The target is CutA, a bacterial divalent-cation tolerance protein.

Target sequence: MRIILSTCRIEDAEKIADTLVEERLVASVNIVPAVRTKVRFKGEVLTQEECLLVMRTRAELVWKLERRYLELNTWEIPELATFEIQEWNPAYESWMREATAPQESGPS

Starting nanobody, numbered sequentially rather than by an antibody scheme: QVQLQESGGGLEQPGGSLRLSCATSGVDGILLLSGWYRQAPGKQRELVATFLENRKPYYADFVEGRFTISRDNAKNTVYLQMNGLRPEDTAVYYCHALFRDRRTGKAYNYWGQGTQVTVSS

In silico complex, binder last:
Amino acid sequence: MRIILSTCRIEDAEKIADTLVEERLVASVNIVPAVRTKVRFKGEVLTQEECLLVMRTRAELVWKLERRYLELNTWEIPELATFEIQEWNPAYESWMREATAPQESGPS
Amino acid sequence: QVQLQESGGGLEQPGGSLRLSCATSGVDGILLLSGWYRQAPGKQRELVATFLENRKPYYADFVEGRFTISRDNAKNTVYLQMNGLRPEDTAVYYCHALFRDRRTGKAYNYWGQGTQVTVSS
Repeated sequence: MRIILSTCRIEDAEKIADTLVEERLVASVNIVPAVRTKVRFKGEVLTQEECLLVMRTRAELVWKLERRYLELNTWEIPELATFEIQEWNPAYESWMREATAPQESGPS
Repeated sequence: QVQLQESGGGLEQPGGSLRLSCATSGVDGILLLSGWYRQAPGKQRELVATFLENRKPYYADFVEGRFTISRDNAKNTVYLQMNGLRPEDTAVYYCHALFRDRRTGKAYNYWGQGTQVTVSS
């Protein structure tokens, strides 16, 4: 199980989240609005406003999620940070597997 | 327009090696990720290897440490080093790239024409 952190433009957040859930690439997306980001860019420290997305999915889906996310995110080079999860409560983990199931783990 | 041109396929013996190359040319854009896929006759195209910029590569389970994806940024070329070849590796291999168009901000998928890899038994 993985948690993926990224940021996106405020106007893209709902579309990205809806699309990823609908395509079963993530079990859930938290949308944290109005995030102020400080970054060094071309020698200066800039402030940006954006949304933080917290995504949850199965480890075997991360590569598909990343490809799709990069198609949807309009930042020039969006950040993607992936974290391994050591423990989940069992009921939530079960639900998460169902939400991302490709309609039986058989056919490709 | 972005164009991917593959080379390096061919006929090889089991246990042999091939190095596939994918040269990229085209419009002004930002490379977001690269990959190699393969398709055997009667099968669906499947991932072999992919990586995001500045990320550790992801390999399909069947690769079993035998293949290595790499990129030469100066040549805009992605490679697949294939070692320990097996008859089941016989397929058409396609390179893949996702590019962001700087003008529109949209990302587009591009595919090469495919290069045949045949491993005799």

Every structure and outcome here comes from computation, so the verdicts are predictions rather than measured affinities.

True or false: compared with the starting design, our first template, R102Q changes binding to CutA very little.

Prediction: True, and the template stays as it is. R102, in the binder's CDR3, forms a salt bridge with E76 in a target loop. Glutamine gives up the charge but still hydrogen-bonds to E76, which suggests that a neutral polar partner is enough here.

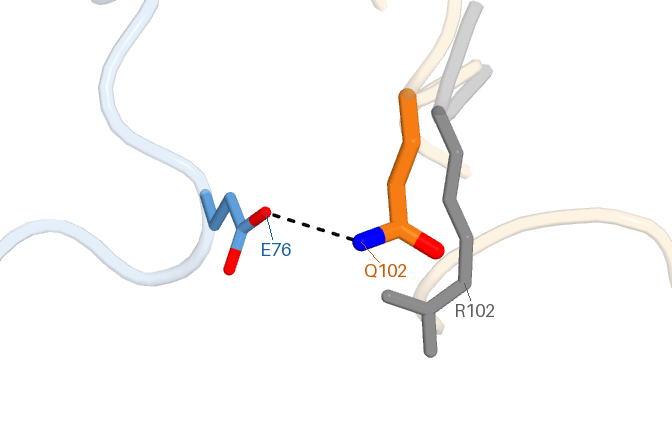
R102Q beside target E76, with the old side chain in gray, the new one in orange and target residues in blue. In every panel, a dashed line is a polar contact in that particular model; the discussion ignores those that don't recur across predictions.

Assume G105L is introduced. Is binding predicted to drop?

Prediction: No, it is expected to rise, and this variant becomes the template. G105 in CDR3 only grazes the target's T74, whereas leucine rests against target E76. Glutamate has a short hydrocarbon stretch behind its charge, and covering it may supply the gain. Elsewhere, the binder's R55 stops leaning on target L80 but keeps a hydrogen bond to its backbone.

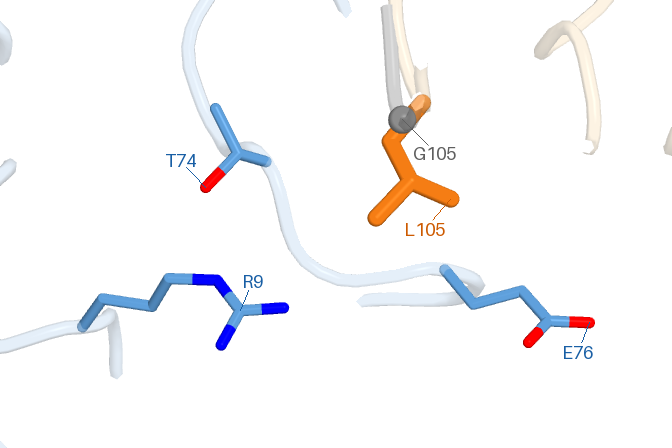
G105L with target R9, T74 and E76.

If L52I+R100P is made, does binding suffer?

Prediction: Yes, severely, and the model cannot place the binder with confidence. In the template, L52 in CDR2 lies against target E66 and L70. R100 in CDR3 hydrogen-bonds to the backbone of target L70, N73, W75 and E76, while resting on the last two. Proline cannot donate those bonds and restricts the loop's shape, making it the natural suspect, though this step does not separate the two mutations.

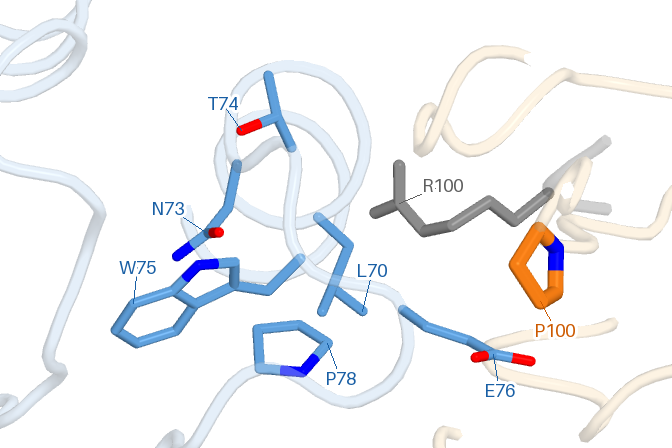
R100P with target L70, N73, T74, W75, E76 and P78.

What is L98F likely to do to binding?

Prediction: Likely diminish it greatly. L98 in CDR3 sits against L70 and E71 on the target's helix, and with phenylalanine no dependable binding arrangement emerges. Both side chains are hydrophobic, so the trouble is probably shape: a rigid ring may not fit where a leucine does.

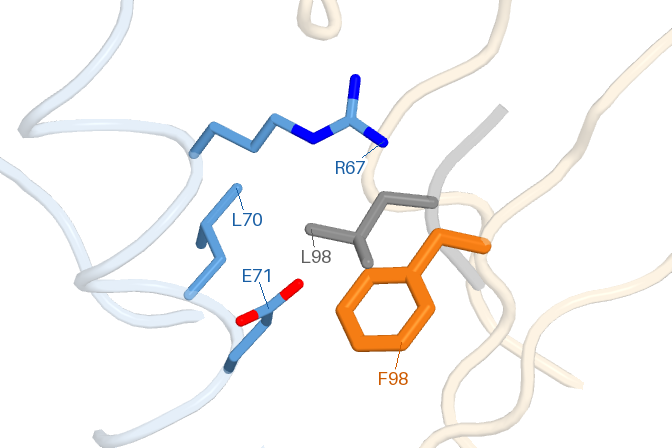
L98F with target R67, L70 and E71.

Is G29F likely to be harmful to binding?

Prediction: No, likely neutral, and the template is unchanged. Position 29 in CDR1 has no lasting contact with CutA as either glycine or phenylalanine. A large hydrophobic group seems to add little when it has no target surface to cover.

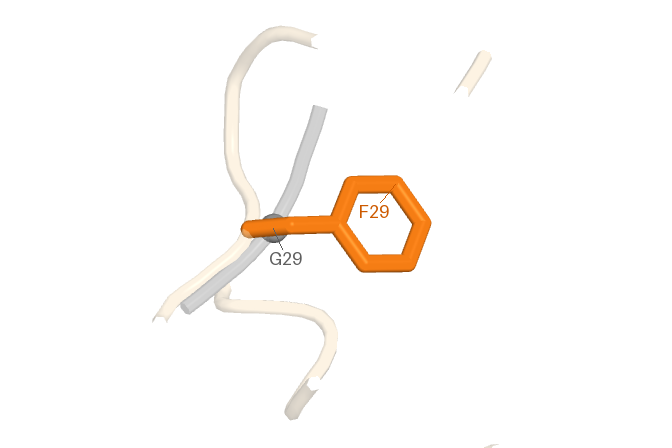
G29F, with no target residue near enough to draw.

Does the Y58W+R100M variant bind CutA more tightly than the template?

Prediction: No, modelled binding is far weaker, and the binder's placement becomes uncertain. Y58 in CDR2 normally meets the target's W63, where a larger ring could crowd the contact. Methionine has much of R100's reach but none of its hydrogen-bond donors for the target backbone. Either change could be responsible.

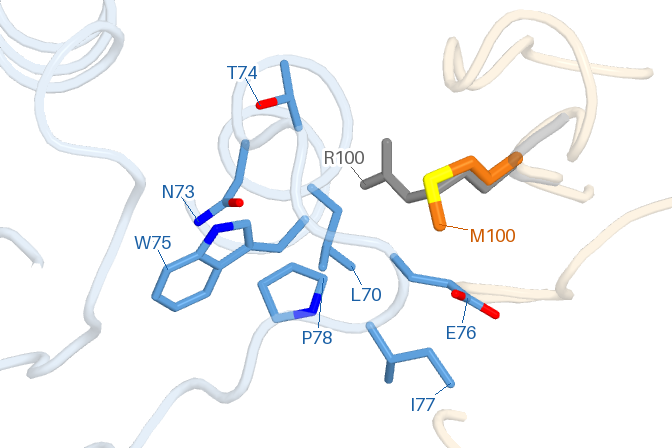
R100M, overlaid on the template's pose, with target L70, N73, T74, W75, E76, I77 and P78.

True or false: compared with the template, L33F+R100N changes binding very little.

Prediction: False; predicted binding deteriorates sharply, leaving no trustworthy complex to inspect. L33 in CDR1 lies along the target's R67, and phenylalanine adds bulk there. Asparagine at 100 can donate hydrogen bonds, but it is probably too short to span the backbone groups that arginine reaches. Their separate costs are unknown.

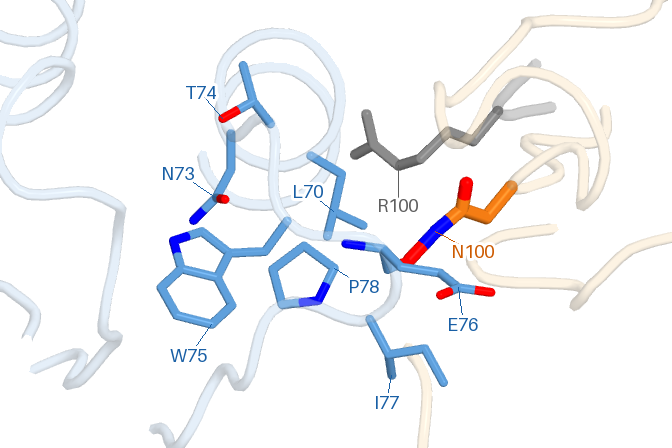
R100N with target L70, N73, T74, W75, E76, I77 and P78.

Assume L98V+N109S is introduced. Is binding predicted to drop?

Prediction: Yes, steeply, and the model finds no convincing fit. Both mutations shorten CDR3 side chains facing the target's helix: L98 touches L70 and E71, and N109 hydrogen-bonds to E71. Valine and serine keep the broad chemistry of the originals, but one or both may fall short of their partners.

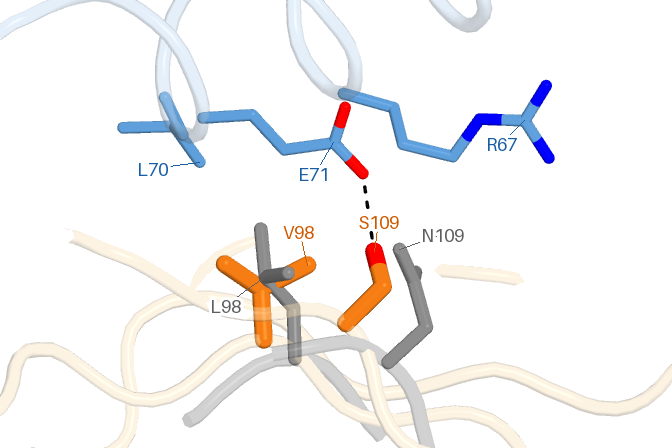
L98V+N109S with target R67, L70 and E71.

If S34V+E53T+R55S is made, does binding suffer?

Prediction: No, computed binding improves, and all three mutations enter the template. In CDR2, E53 has no stable contact, while T53 nestles against target E66 and hydrogen-bonds to it, including through the backbone. S55 gives up R55's bond to the backbone of target L80, and position 34 in CDR1 stays out of contact before and after. Contact with target W63 also passes from the binder's T50 to its L52.

Replacing a negative charge near E66 with a small hydrogen-bonding residue is a plausible source of the gain, although no step tests E53T alone.

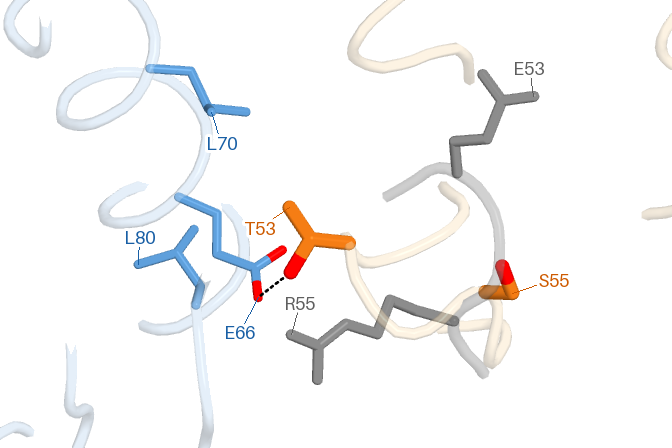
E53T and R55S with target E66, L70 and L80, the old binder overlaid on the new pose.

What is L98R+L105Q likely to do to binding?

Prediction: Likely diminish it drastically, with no reliable docking left. In the current template, these CDR3 leucines cover the target's L70 and E76, respectively. Arginine brings a long, charged side chain to a hydrophobic contact, and glutamine makes the other contact more polar. The earlier sensitivity of position 98 points toward L98R, but L105Q may contribute.

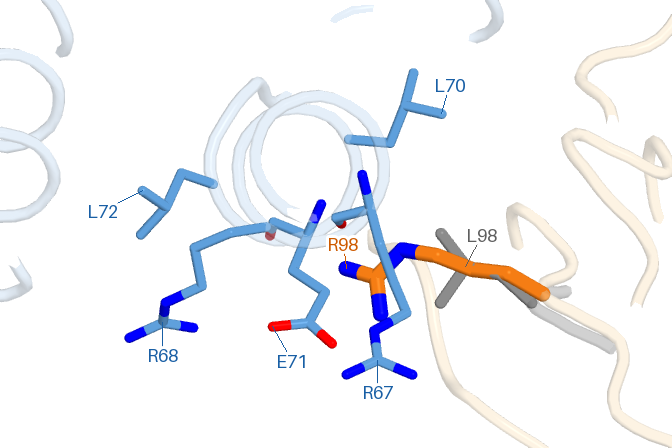
L98R, overlaid on the template's pose, with target R67, R68, L70, E71 and L72.

Is I30Y+L32Y+A107L likely to be harmful to binding?

Prediction: Yes, likely very harmful, and the complex is no longer well defined. In CDR1, I30 rests on target E76 and I77, and L32 on target L70. A107 in CDR3 just brushes target L70 and E71. All three replacements are larger, so crowding is a reasonable guess, though it cannot be pinned on one position.

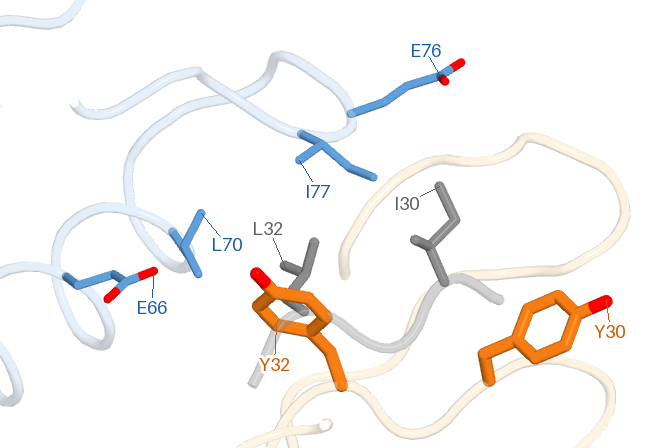
L32Y and I30Y with target E66, L70, E76 and I77.

Does the L98Y variant bind CutA more tightly than the template?

Prediction: No, binding is expected to be much weaker. Tyrosine replaces the CDR3 leucine that covers target L70, and the model again loses confidence in where the binder sits. Two aromatic residues have now each fared badly here as single mutations, strengthening the inference that the space does not suit a ring.

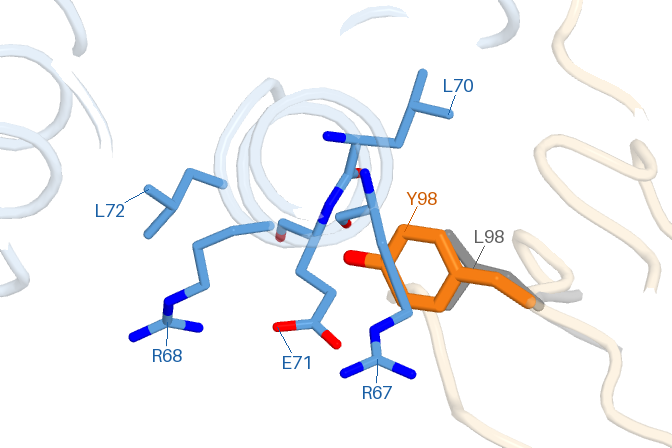
L98Y, overlaid on the template's pose, with target R67, R68, L70, E71 and L72.

True or false: compared with the template, D28G+G29F changes binding very little.

Prediction: False; modelled binding improves, and both mutations are carried forward. Neither CDR1 position holds a contact with CutA before or after, so contacts do not explain the result. Removing a negative charge near an acidic surface, or changing how the loop bends, might help. G29F alone was neutral on an earlier template, which leaves open whether D28G or the combination matters.

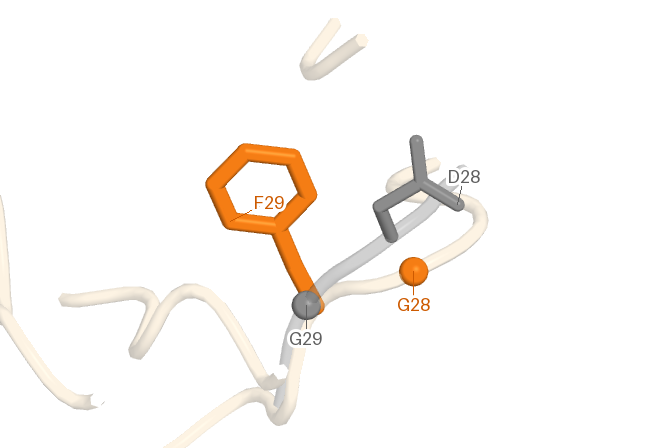
D28G+G29F, with no target residue near enough to draw.

Assume L33P+Y58L+R102K is introduced. Is binding predicted to drop?

Prediction: Yes, by a wide margin, and no credible binding mode remains. In the template, L33 in CDR1 touches target R67 and L70, Y58 in CDR2 touches target E60 and W63, and R102 in CDR3 pairs with target E76. Proline may distort CDR1, and leucine removes an aromatic face. Lysine seems the mildest change, since it keeps the charge and even glutamine was tolerated at 102, but none is tested separately.

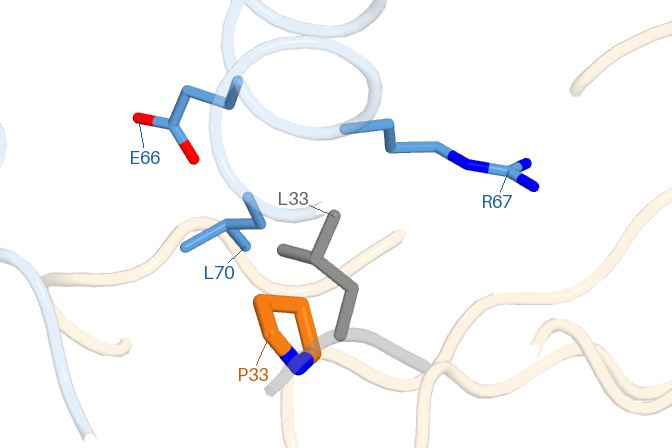
L33P with target E66, R67 and L70.

If N109V is made, does binding suffer?

Prediction: Yes, predicted binding weakens, so asparagine stays. N109 in CDR3 hydrogen-bonds to the target's E71, while valine makes only glancing contact with it. The two side chains are similar in size, but valine has no donor to offer the carboxylate, which probably accounts for the loss.

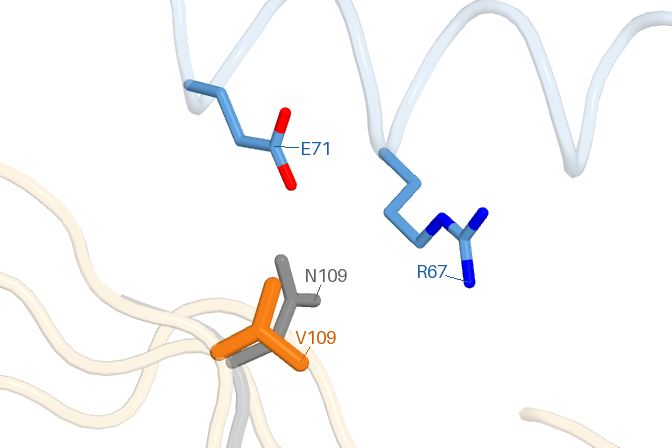
N109V with target R67 and E71.

What is I30Y+L52W+L98N likely to do to binding?

Prediction: Likely diminish it greatly, with the binder's position left unresolved. I30 in CDR1 contacts target E76 and I77, and L52 in CDR2 contacts target W63 and E66; both become bulky aromatics. L98 in CDR3 becomes smaller and polar opposite target L70. Crowding, lost hydrophobic contact or both could explain the result.

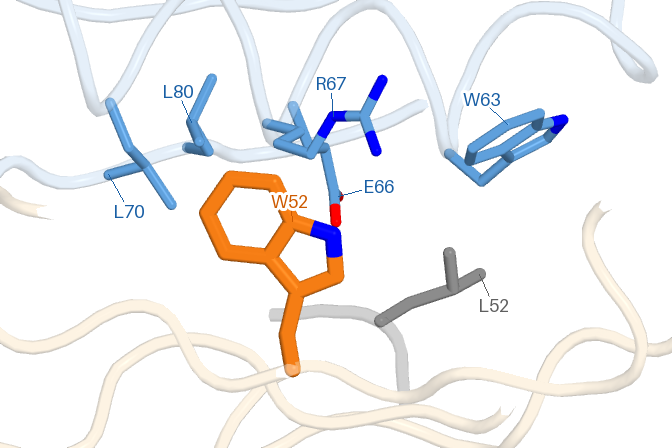
L52W, overlaid on the template's pose, with target W63, E66, R67, L70 and L80.

Is Y58F+R100Y likely to be harmful to binding?

Prediction: Yes, likely harmful, and the template is kept. F58 in CDR2 preserves the contacts with target E60 and W63. Y100 in CDR3 still lies against target W75 and E76, but trades arginine's web of backbone hydrogen bonds for a bond to the backbone of target T74. The binder's I30 also loses target I77, and its L105 loses target E76, although R102 packs more closely against that glutamate. These shifts suggest that R100Y is the costlier mutation, without proving it.

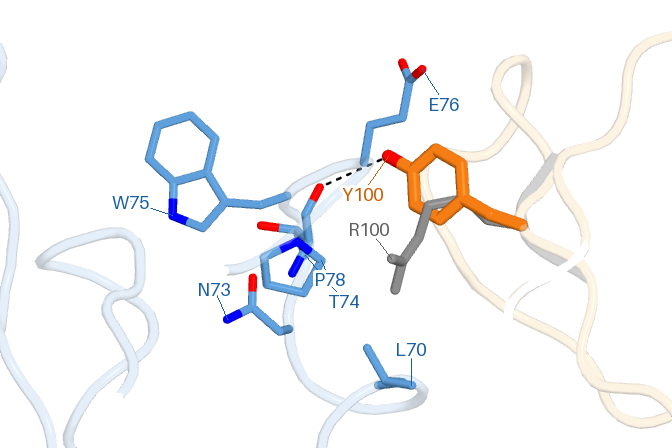
R100Y with target L70, N73, T74, W75, E76 and P78.

The best design overall carries D28G+G29F+S34V+E53T+R55S+G105L. It is predicted to bind far better than the starting nanobody, with moderate confidence in the modelled interface.

Final sequence: QVQLQESGGGLEQPGGSLRLSCATSGVGFILLLVGWYRQAPGKQRELVATFLTNSKPYYADFVEGRFTISRDNAKNTVYLQMNGLRPEDTAVYYCHALFRDRRTLKAYNYWGQGTQVTVSS

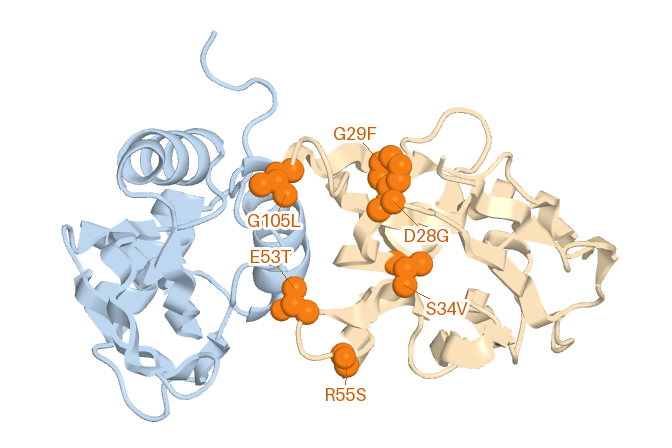
The final complex, with the target in pale blue, the binder in pale orange and side chains that differ from the start as orange spheres.

So what does CutA want from a binder? Along the target helix running from E60 to E71, the predictions favor closely fitted hydrophobic side chains. The binder's L32, L33 and L98 gather around target L70, while its Y37, L47, L52 and Y58 surround target W63. Polar partners complete this face: binder T53 bonds to target E66, framework Y37 to target R67, and N109 to target E71.

At the adjoining target loop, the predictions favor arginine at binder position 100, whose reach and hydrogen-bond donors suit the backbone of L70, N73, W75 and E76. Every variant replacing it fares worse, although each also carries another mutation. Target E76 is best served by hydrophobic cover from binder I30 and L105, with a polar partner at 102, where arginine and glutamine do about equally well.

The clearest things to avoid, on these predictions, are an aromatic ring at binder position 98 and a nonpolar residue such as valine at 109. Bulkier residues at 30, 32, 33 and 52, and prolines at contact positions, also look risky, though that evidence comes only from combined mutations. The modelled gains come from leaving the central contacts in place and changing positions around their edges.